# Reshaping a nanobody against a bacterial DUF4261 domain

Let's begin with a phenylalanine. It sat in a loop of our target, a bacterial DUF4261 domain-containing protein, and all three binding loops (CDRs) of our starting nanobody touched it or its neighbours.

Here was the target: PVFNWIWFGLYRTEKGISGYTYGMECFGKDELEIIDADAQPSDVRDFLSSLASYVLEYDVTLHDGETIGFSADEKHSIVRSQGVALPDRMTLKISYGIS

And here was the starting nanobody: QVQLVESGGGLVQAGGSLRLSCAASGRSIRYYSIGWFRQAPGKERDIVAAIAFLTGRTYYADSVKGRFTISRDNAKNTVYLQMNSLKPEDTAVYYCNAEDPVGTEDGSRQSWGQGTQVTVSS

Predicted complex (target, then binder):
């Protein structure tokens, strides 16, 4: 697979399931994070994996303030900020599993 | 840029079925949210059904729920709309739409097909 070098971490918090990528920076892309999702761990992993695959396959650069997805029912905001699981760098927080 | 071509429209009796196809070229449809919209004469273009990029979740307008099914075939780079139990009210030009997965709060770049006519006689 294209991202054999990408690791996906998942962890539970008081508020939900969080996840992150590790290795995207080897391809010149910010790491991705989902924070406190109201979702199953496998859903968070699958979402991160699908988004990472899109970013790497088409060499996409995602920017702060953009969205990913379709319509209000499937539109995920992108915010670039200090990493939560990766506090030594900026990461992209992708909204997921929130109401 | 993704390009879209609809086909499968036609004249059908009420209660009948049709399957519309939206064939895509240029990019893989697996990375796009694809929607079917319809426009009857003198009406605005309304969403009918959609399939989301990342989750694959499907959405249906209340007026077609239970009768229409959207699906995709990534190998053929094609999205389908199976329309069953057709009613005269379903008569319209049907368009498929691909929304660029990256956008802003105001929307994203969209690609539209040319449309295909569906006419349901009573």
């Amino acid at each position: 697979p294209v991202f054999n070098w990408i690791w996906f971490g998942l962890y539970r918090t008081e508020k939900g399931i969080s996840g992150y990528t590790y290795g995207m920076e080897c391809f010149g892309k910010d790491e991705l994070e989902i924070i406190d999702a109201d979702a199953q761990p496998s859903d968070v992993r699958d979402f991160l994996s699908s988004l990472a695959s899109y970013v790497l396959e088409y060499d996409v650069t995602l920017h702060d303030g953009e969205t990913i997805g379709f319509s209000a029912d499937e539109k995920h905001s992108i915010v670039r900020s200090q990493g939560v699981a990766l506090p030594d760098r900026m990461t992209l927080k992708i909204s997921y599993g929130i109401s | 840029q993704v390009q879209l071509v609809e086909s499968g429209g036609g004249l059908v009796q009420a209660g009948g079925s049709l399957r519309l196809s939206c064939a895509a070229s240029g990019r893989s449809i697996r990375y796009y949210s694809i929607g079917w919209f319809r426009q009857a004469p003198g009406k605005e273009r309304d969403i009918v059904a959609a399939i989301a990029f990342l989750t694959g979740r499907t959405y249906y307008a209340d007026s077609v729920k239970g009768r229409f099914t959207i699906s995709r075939d990534n190998a053929k780079n094609t999205v389908y709309l199976q329309m069953n139990s057709l009613k005269p009210e379903d008569t319209a030009v049907y368009y498929c739409n691909a929304e660029d997965p990256v956008g802003t709060e105001d929307g994203s770049r969209q690609s539209w097909g040319q449309g295909t006519q569906v006419t349901v006689s009573s």

Every structure was modelled, and every gain, loss or lack of change I describe was calculated, never measured. Numbering runs sequentially along each chain, without an antibody scheme.

That phenylalanine was the target's F70. Just before it ran a strand, E66 to I68, and nearby lay a helix carrying Y54, E57 and Y58. Replacements were always in the nanobody, and each mutant was compared with the best design so far, which I'll call the template.

## A52->N/T104->D

In CDR2, A52 grazed the target's E74; in CDR3, T104 brushed its T67 and K75. Predicted affinity decreased with the pair, and no reliable binding arrangement emerged. Crowding or the added charge might have been responsible.

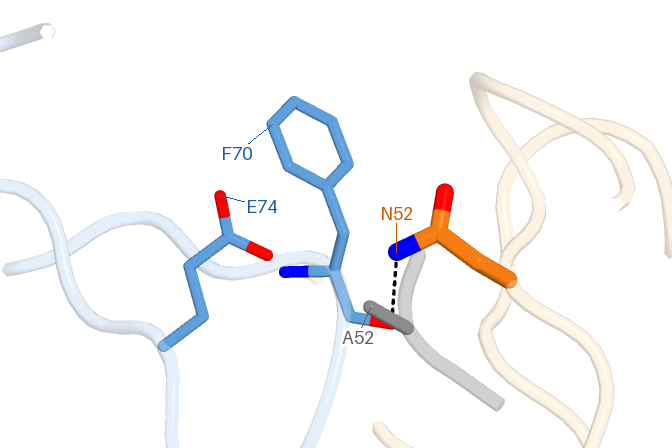
A52->N near target F70 and E74, with the old side chain gray, the new one orange and target residues blue. In every panel, a dashed line is a polar contact in that particular model; only those that persist from model to model count as bonds in the text.

## T55->Y

T55, in CDR2, packed against the target's E74 and hydrogen-bonded to it. Tyrosine here was expected to reduce affinity, and the docking became uncertain. A hydroxyl at the end of a long ring probably could not stand in for threonine's.

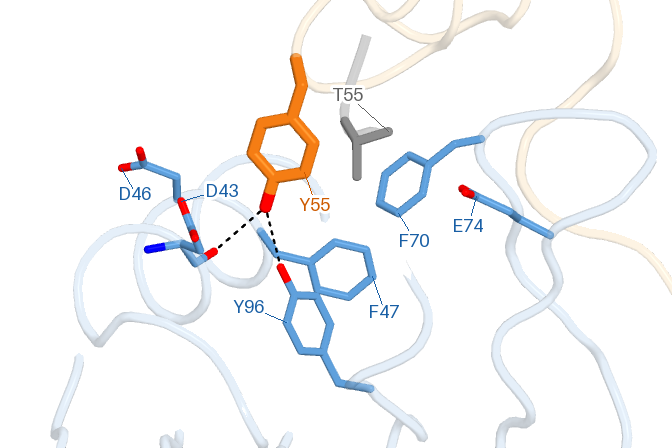
T55->Y, with target residues including F47, F70 and E74.

## I29->V/L54->N

I29, in CDR1, had no lasting target contact, while L54, in CDR2, lay against the target's F47, S50, L51 and I68. Would you trade that leucine for a polar residue? Predicted affinity increased, and both replacements entered the template.

V29 still made no steady contact, and N54 only skimmed target S50, but the nanobody shifted. Its Y31 gained packing against F70 and lost packing against E57; its S33 and A50 left F70, while S33 and A52 met S71. The new seating may explain the gain, though neither replacement was tested alone.

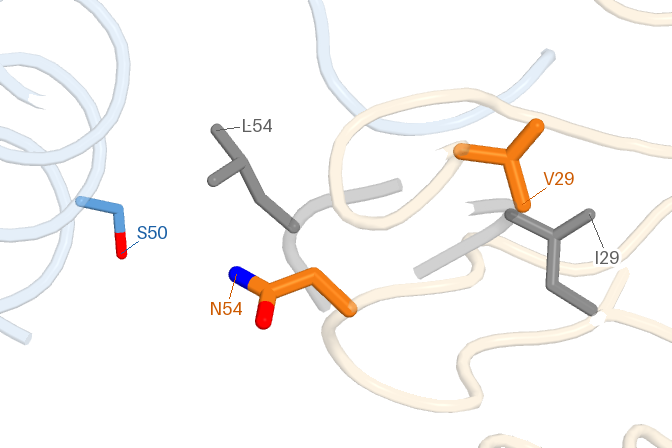
I29->V/L54->N near target S50, with the old binder laid onto the new pose.

## S28->T/G107->N

S28, in CDR1, hydrogen-bonded to target Y58 through both backbone and side chain; G107, in CDR3, hardly reached target K75. This mutant was predicted to destabilize the complex. T28 kept only the backbone bond, and N107 remained marginal. The nanobody's E105 gained contacts with target T67 and S77, perhaps too little to offset the lost bond.

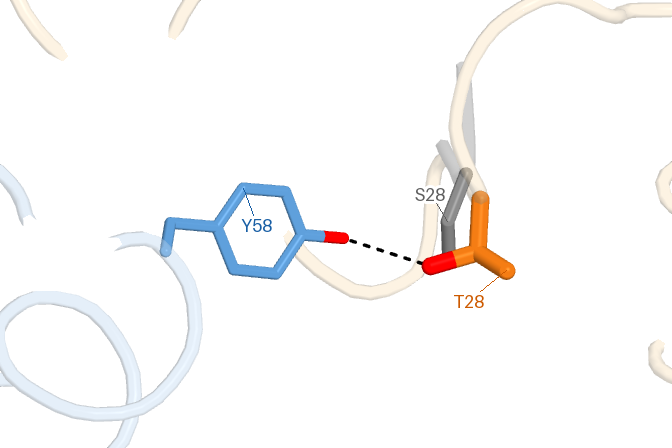
S28->T beside target Y58.

## Y31->F/T104->S

By now, Y31 in CDR1 nestled against the target's S53, Y54, Y58 and F70 and hydrogen-bonded to its E57. T104 still just brushed T67 and K75. These conservative-looking replacements were predicted to be severely damaging, leaving no convincing complex. Phenylalanine lacks the hydroxyl for bonding to E57, a plausible cause, although T104 changed too.

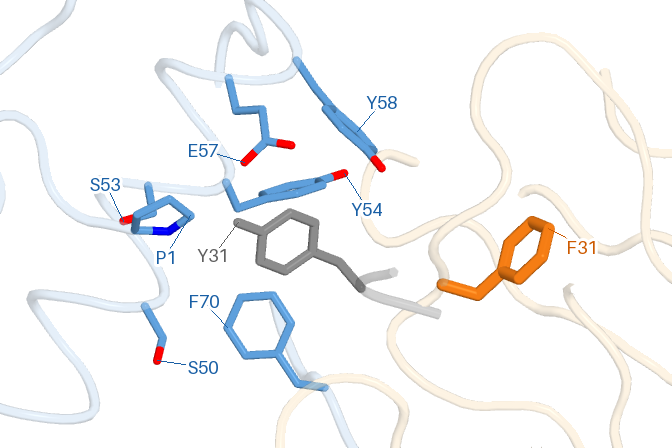
Y31->F laid onto the earlier pose, near target Y54, E57, Y58 and F70.

## A50->I/G103->N

A50, in CDR2, lightly touched target A72. G103, in CDR3, used its backbone to hydrogen-bond with target T67. Predicted affinity decreased sharply, and the nanobody could not be placed with confidence. Glycine permits close approaches and unusual backbone angles, so asparagine may have disrupted the strand pairing; isoleucine's bulk could also have contributed.

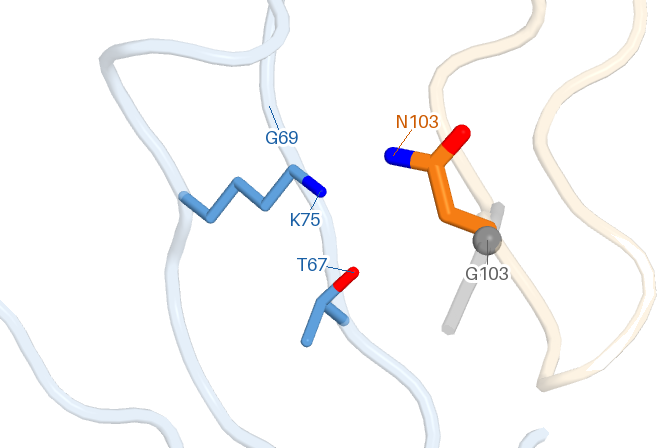
G103->N near target T67, G69 and K75.

## Y31->S

Here Y31 changed alone, from the tyrosine that bridged the target's helix and F70 to a serine. The replacement was expected to reduce affinity greatly, and no dependable pose remained. Serine has a hydroxyl, but presumably could neither reach E57 nor fill the ring's space.

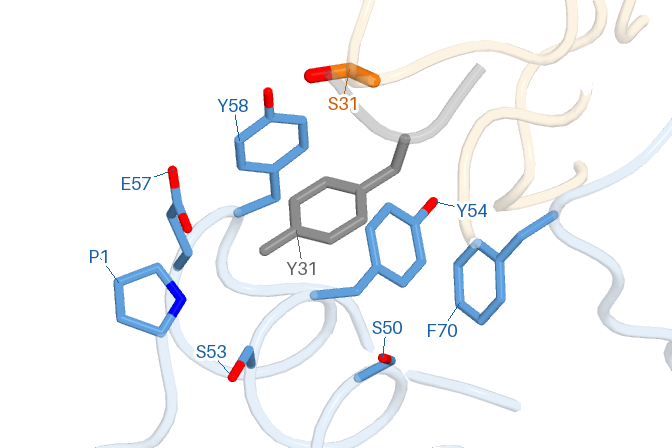
Y31->S laid onto the earlier pose, near target Y54, E57, Y58 and F70.

## Y31->H/S33->R

Along with that same tyrosine, this mutant replaced S33 in CDR1, which rested on target S71 and bonded to the backbone of A72. Together they were predicted to destabilize the complex badly, with no clear binding mode. Histidine may have been too short to mimic tyrosine, or arginine too large beside the target's loop.

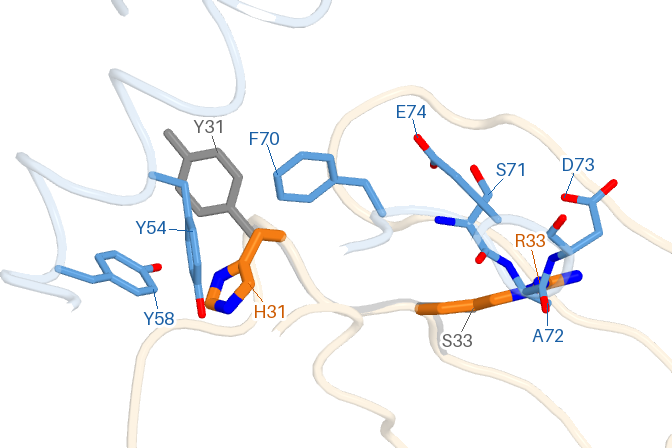
Y31->H/S33->R laid onto the earlier pose, near target Y54, Y58 and F70 through E74.

## F53->M

The nanobody's F53, in CDR2, had initially packed against target Y54 but no longer had a steady partner. Methionine was predicted to be advantageous and was carried forward. It found no partner either, although the nanobody's Y59 now packed against target A72. The contacts explained little; CDR2 may have settled differently.

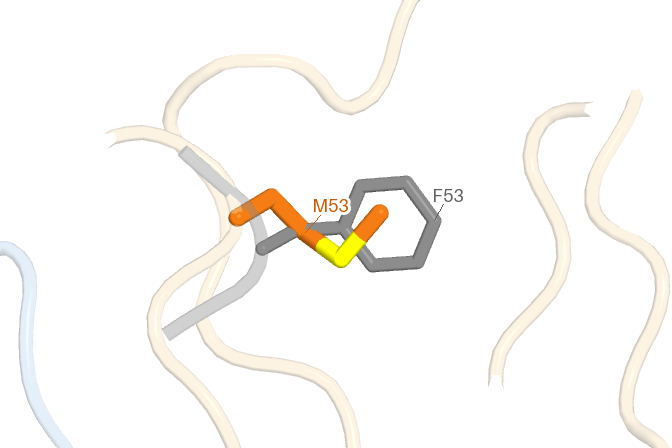
F53->M, with no target residue close enough to draw.

## T58->P/R109->P

Neither the nanobody's T58, in CDR2, nor its R109, in CDR3, held a regular contact with the target. With two prolines, predicted affinity decreased steeply and the pose became unreliable. Proline restricts the backbone and removes a hydrogen-bond donor, so either could have distorted a binding loop.

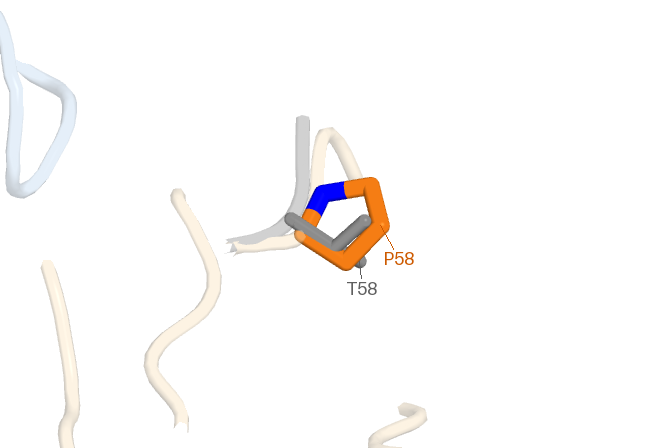
T58->P laid onto the earlier pose, with no target residue close enough to draw.

## I34->M

I34, in CDR1, also lacked a steady target contact. Methionine was predicted to be tolerated, with essentially no change, and the template kept isoleucine. M34 stayed away from the target. The nanobody's S33 and R57 picked up hydrogen bonds to the target's A72 backbone and S71, respectively, while Y59 lost its packing on A72. Those changes may have cancelled.

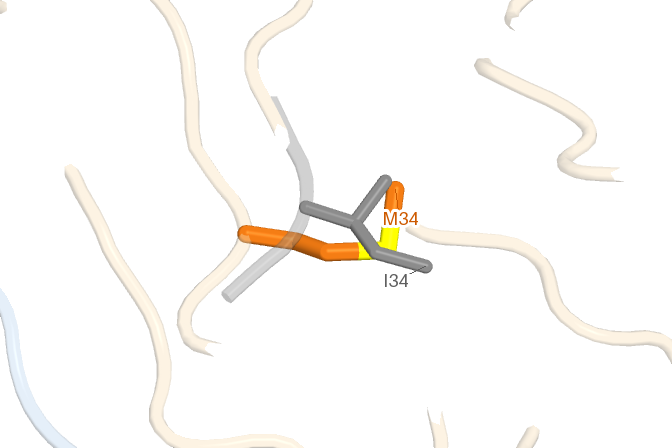
I34->M, with no target residue close enough to draw.

## R30->N/Y59->Q

R30, in CDR1, formed a salt bridge with target E57, and Y59, in CDR2, leaned on target A72. Replacing both was expected to enhance affinity, and this mutant became the template.

N30 gave up the salt bridge and merely grazed target Y58. Q59 kept the packing on A72 and added a hydrogen bond to its backbone, while S33's intermittent bond there reappeared. A flexible amide suits an exposed backbone, which may explain the gain, but the two replacements were never separated.

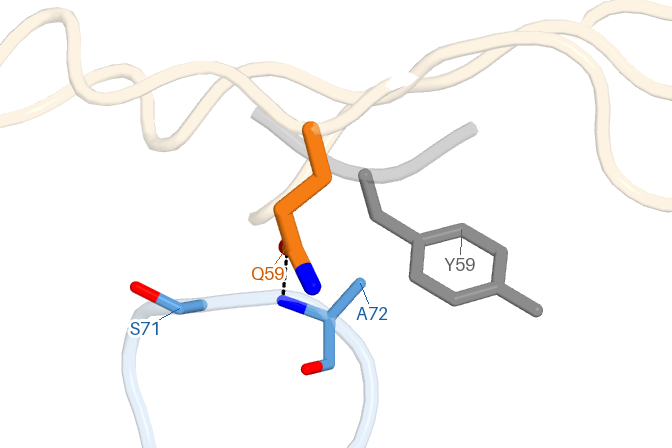
Y59->Q beside target S71 and A72.

## G103->L/G107->L

Back in CDR3, G103 paired with the backbone of target T67, and G107 lay at the fringe of K75. Two leucines were predicted to be highly damaging, and no credible docking survived. As with asparagine, a side chain at 103 may have obstructed the pairing, though both mutants carried a second change.

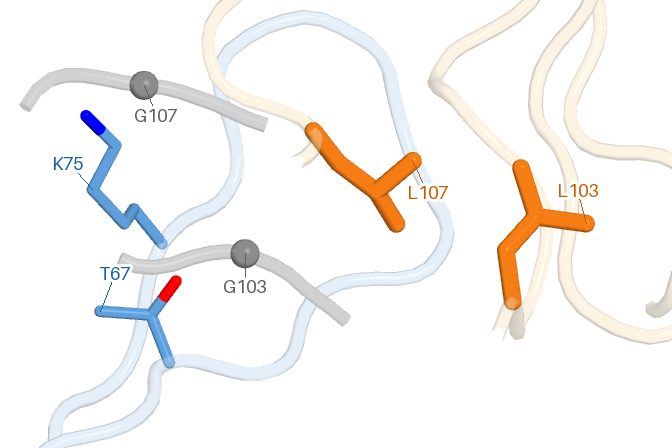
G103->L/G107->L laid onto the earlier pose, near target T67 and K75.

## N54->S/G107->K

In this template, the nanobody's N54 packed against target F70, while G107 still scarcely met K75. Predicted affinity decreased. S54 barely reached F70 and K107 stayed peripheral, although the nanobody's T104 gained a backbone bond to K75 and its E105 packed against T67. Weaker F70 packing or repulsion between the lysines could have outweighed those additions.

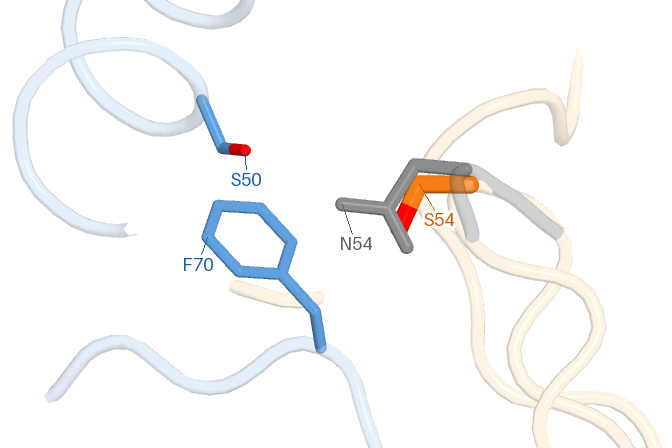
N54->S near target S50 and F70.

## N30->M/P101->L

N30 only glanced off target Y58. P101, in CDR3, packed against target Y54 and F70 and shared a backbone hydrogen bond with G69. The pair was predicted to destabilize the complex severely, and the pose lost its definition. I suspect the proline, whose compact ring both touched the aromatics and constrained the loop, but it was not tested alone.

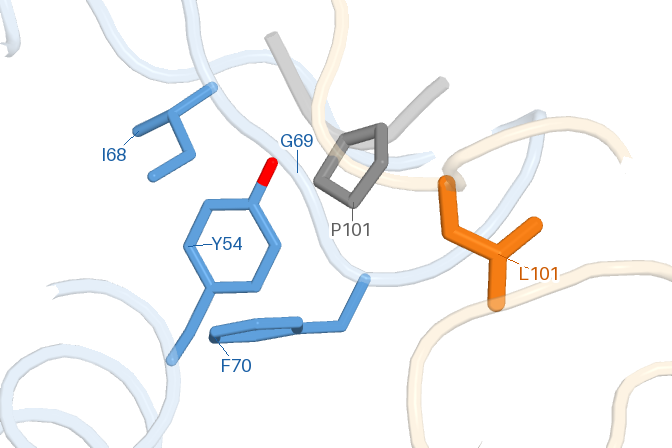
P101->L among target Y54, I68, G69 and F70.

## N54->R

This time the nanobody's N54, resting against target F70, changed by itself. Arginine was expected to reduce affinity. It packed against target S50 and hydrogen-bonded to it, but left F70, and the nanobody's Q59 lost its bond to A72. The long side chain apparently bought one contact at the expense of more useful ones.

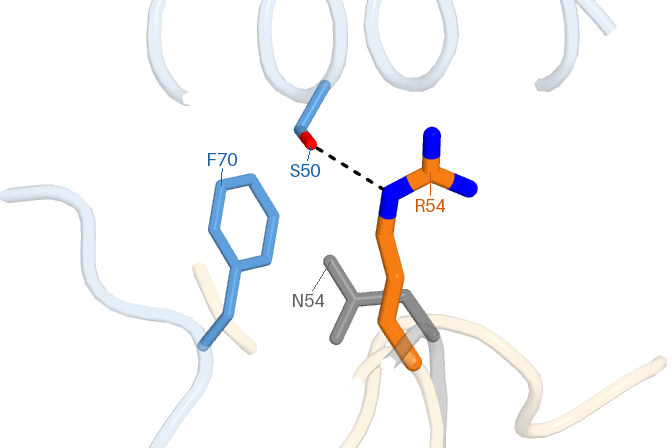
N54->R near target S50 and F70.

## Y31->L/E105->T

Y31 still linked the target's helix to F70, and E105, in CDR3, hydrogen-bonded to target S77. Predicted affinity decreased drastically, with no trustworthy complex to inspect. Leucine offered neither ring nor hydroxyl, and threonine was probably too short for S77; either loss could have mattered.

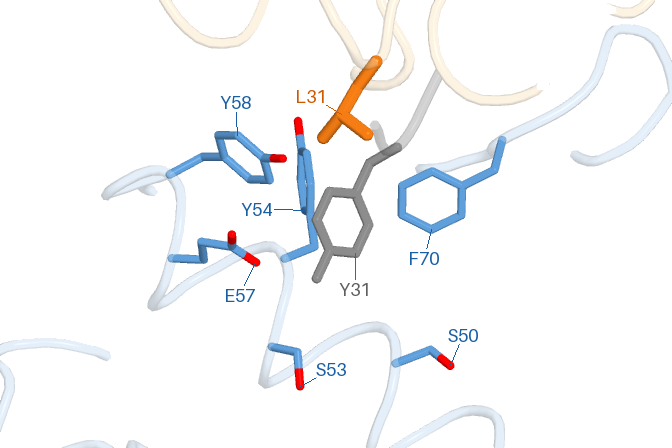
Y31->L near target S53, Y54, E57, Y58 and F70.

## S33->G/V102->L

S33 contacted target S71 and the A72 backbone, while V102, in CDR3, fitted against target Y54, L62 and E66. This combination was predicted to be very damaging and left the placement unresolved. Glycine removed a bonding hydroxyl, and leucine may have overfilled valine's niche.

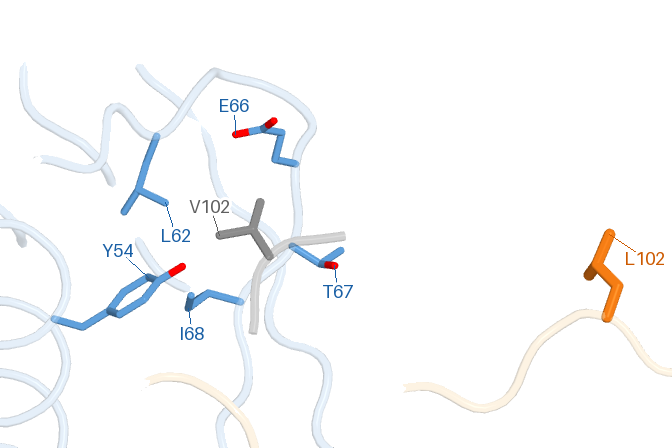
V102->L laid onto the earlier pose, near target Y54, L62 and E66 through I68.

## The design with I29->V/R30->N/F53->M/L54->N/Y59->Q

The best design overall carried these five replacements. Its modelled interface was confident, and its predicted affinity was far above that of the start.

Here was its sequence: QVQLVESGGGLVQAGGSLRLSCAASGRSVNYYSIGWFRQAPGKERDIVAAIAMNTGRTQYADSVKGRFTISRDNAKNTVYLQMNSLKPEDTAVYYCNAEDPVGTEDGSRQSWGQGTQVTVSS

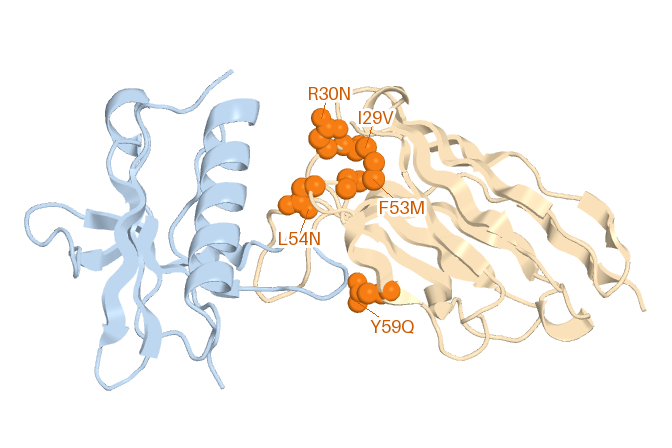
The final complex, with the target pale blue, the binder pale orange and the changed side chains as orange spheres.

So what did this target want? The predictions favored tyrosine at binder position 31, its ring against the target's Y54, Y58 and F70 and its hydroxyl at E57. Every mutant that replaced it fared far worse. Nearby, the binder's R27 packed against Y58 and its S28 supplied hydrogen bonds.

Along the target's strand, the predictions favored compact CDR3 residues: proline at 101, valine at 102 and glycine at 103, with backbone bonds to G69 and T67, and glutamate at 105 reaching S77. Around the F70 loop, they favored small residues at binder positions 33 and 52, serine and alanine, plus asparagine at 54 against F70 and glutamine at 59 bonding to A72. Most of these preferences came from paired replacements and remained tentative.

The predictions argued against added bulk at the close contacts, against tyrosine at 55 or arginine at 54, and against introducing prolines together at 58 and 109. They also suggested judging the fit as a whole, since the best design had given up both a hydrophobic contact patch and a salt bridge.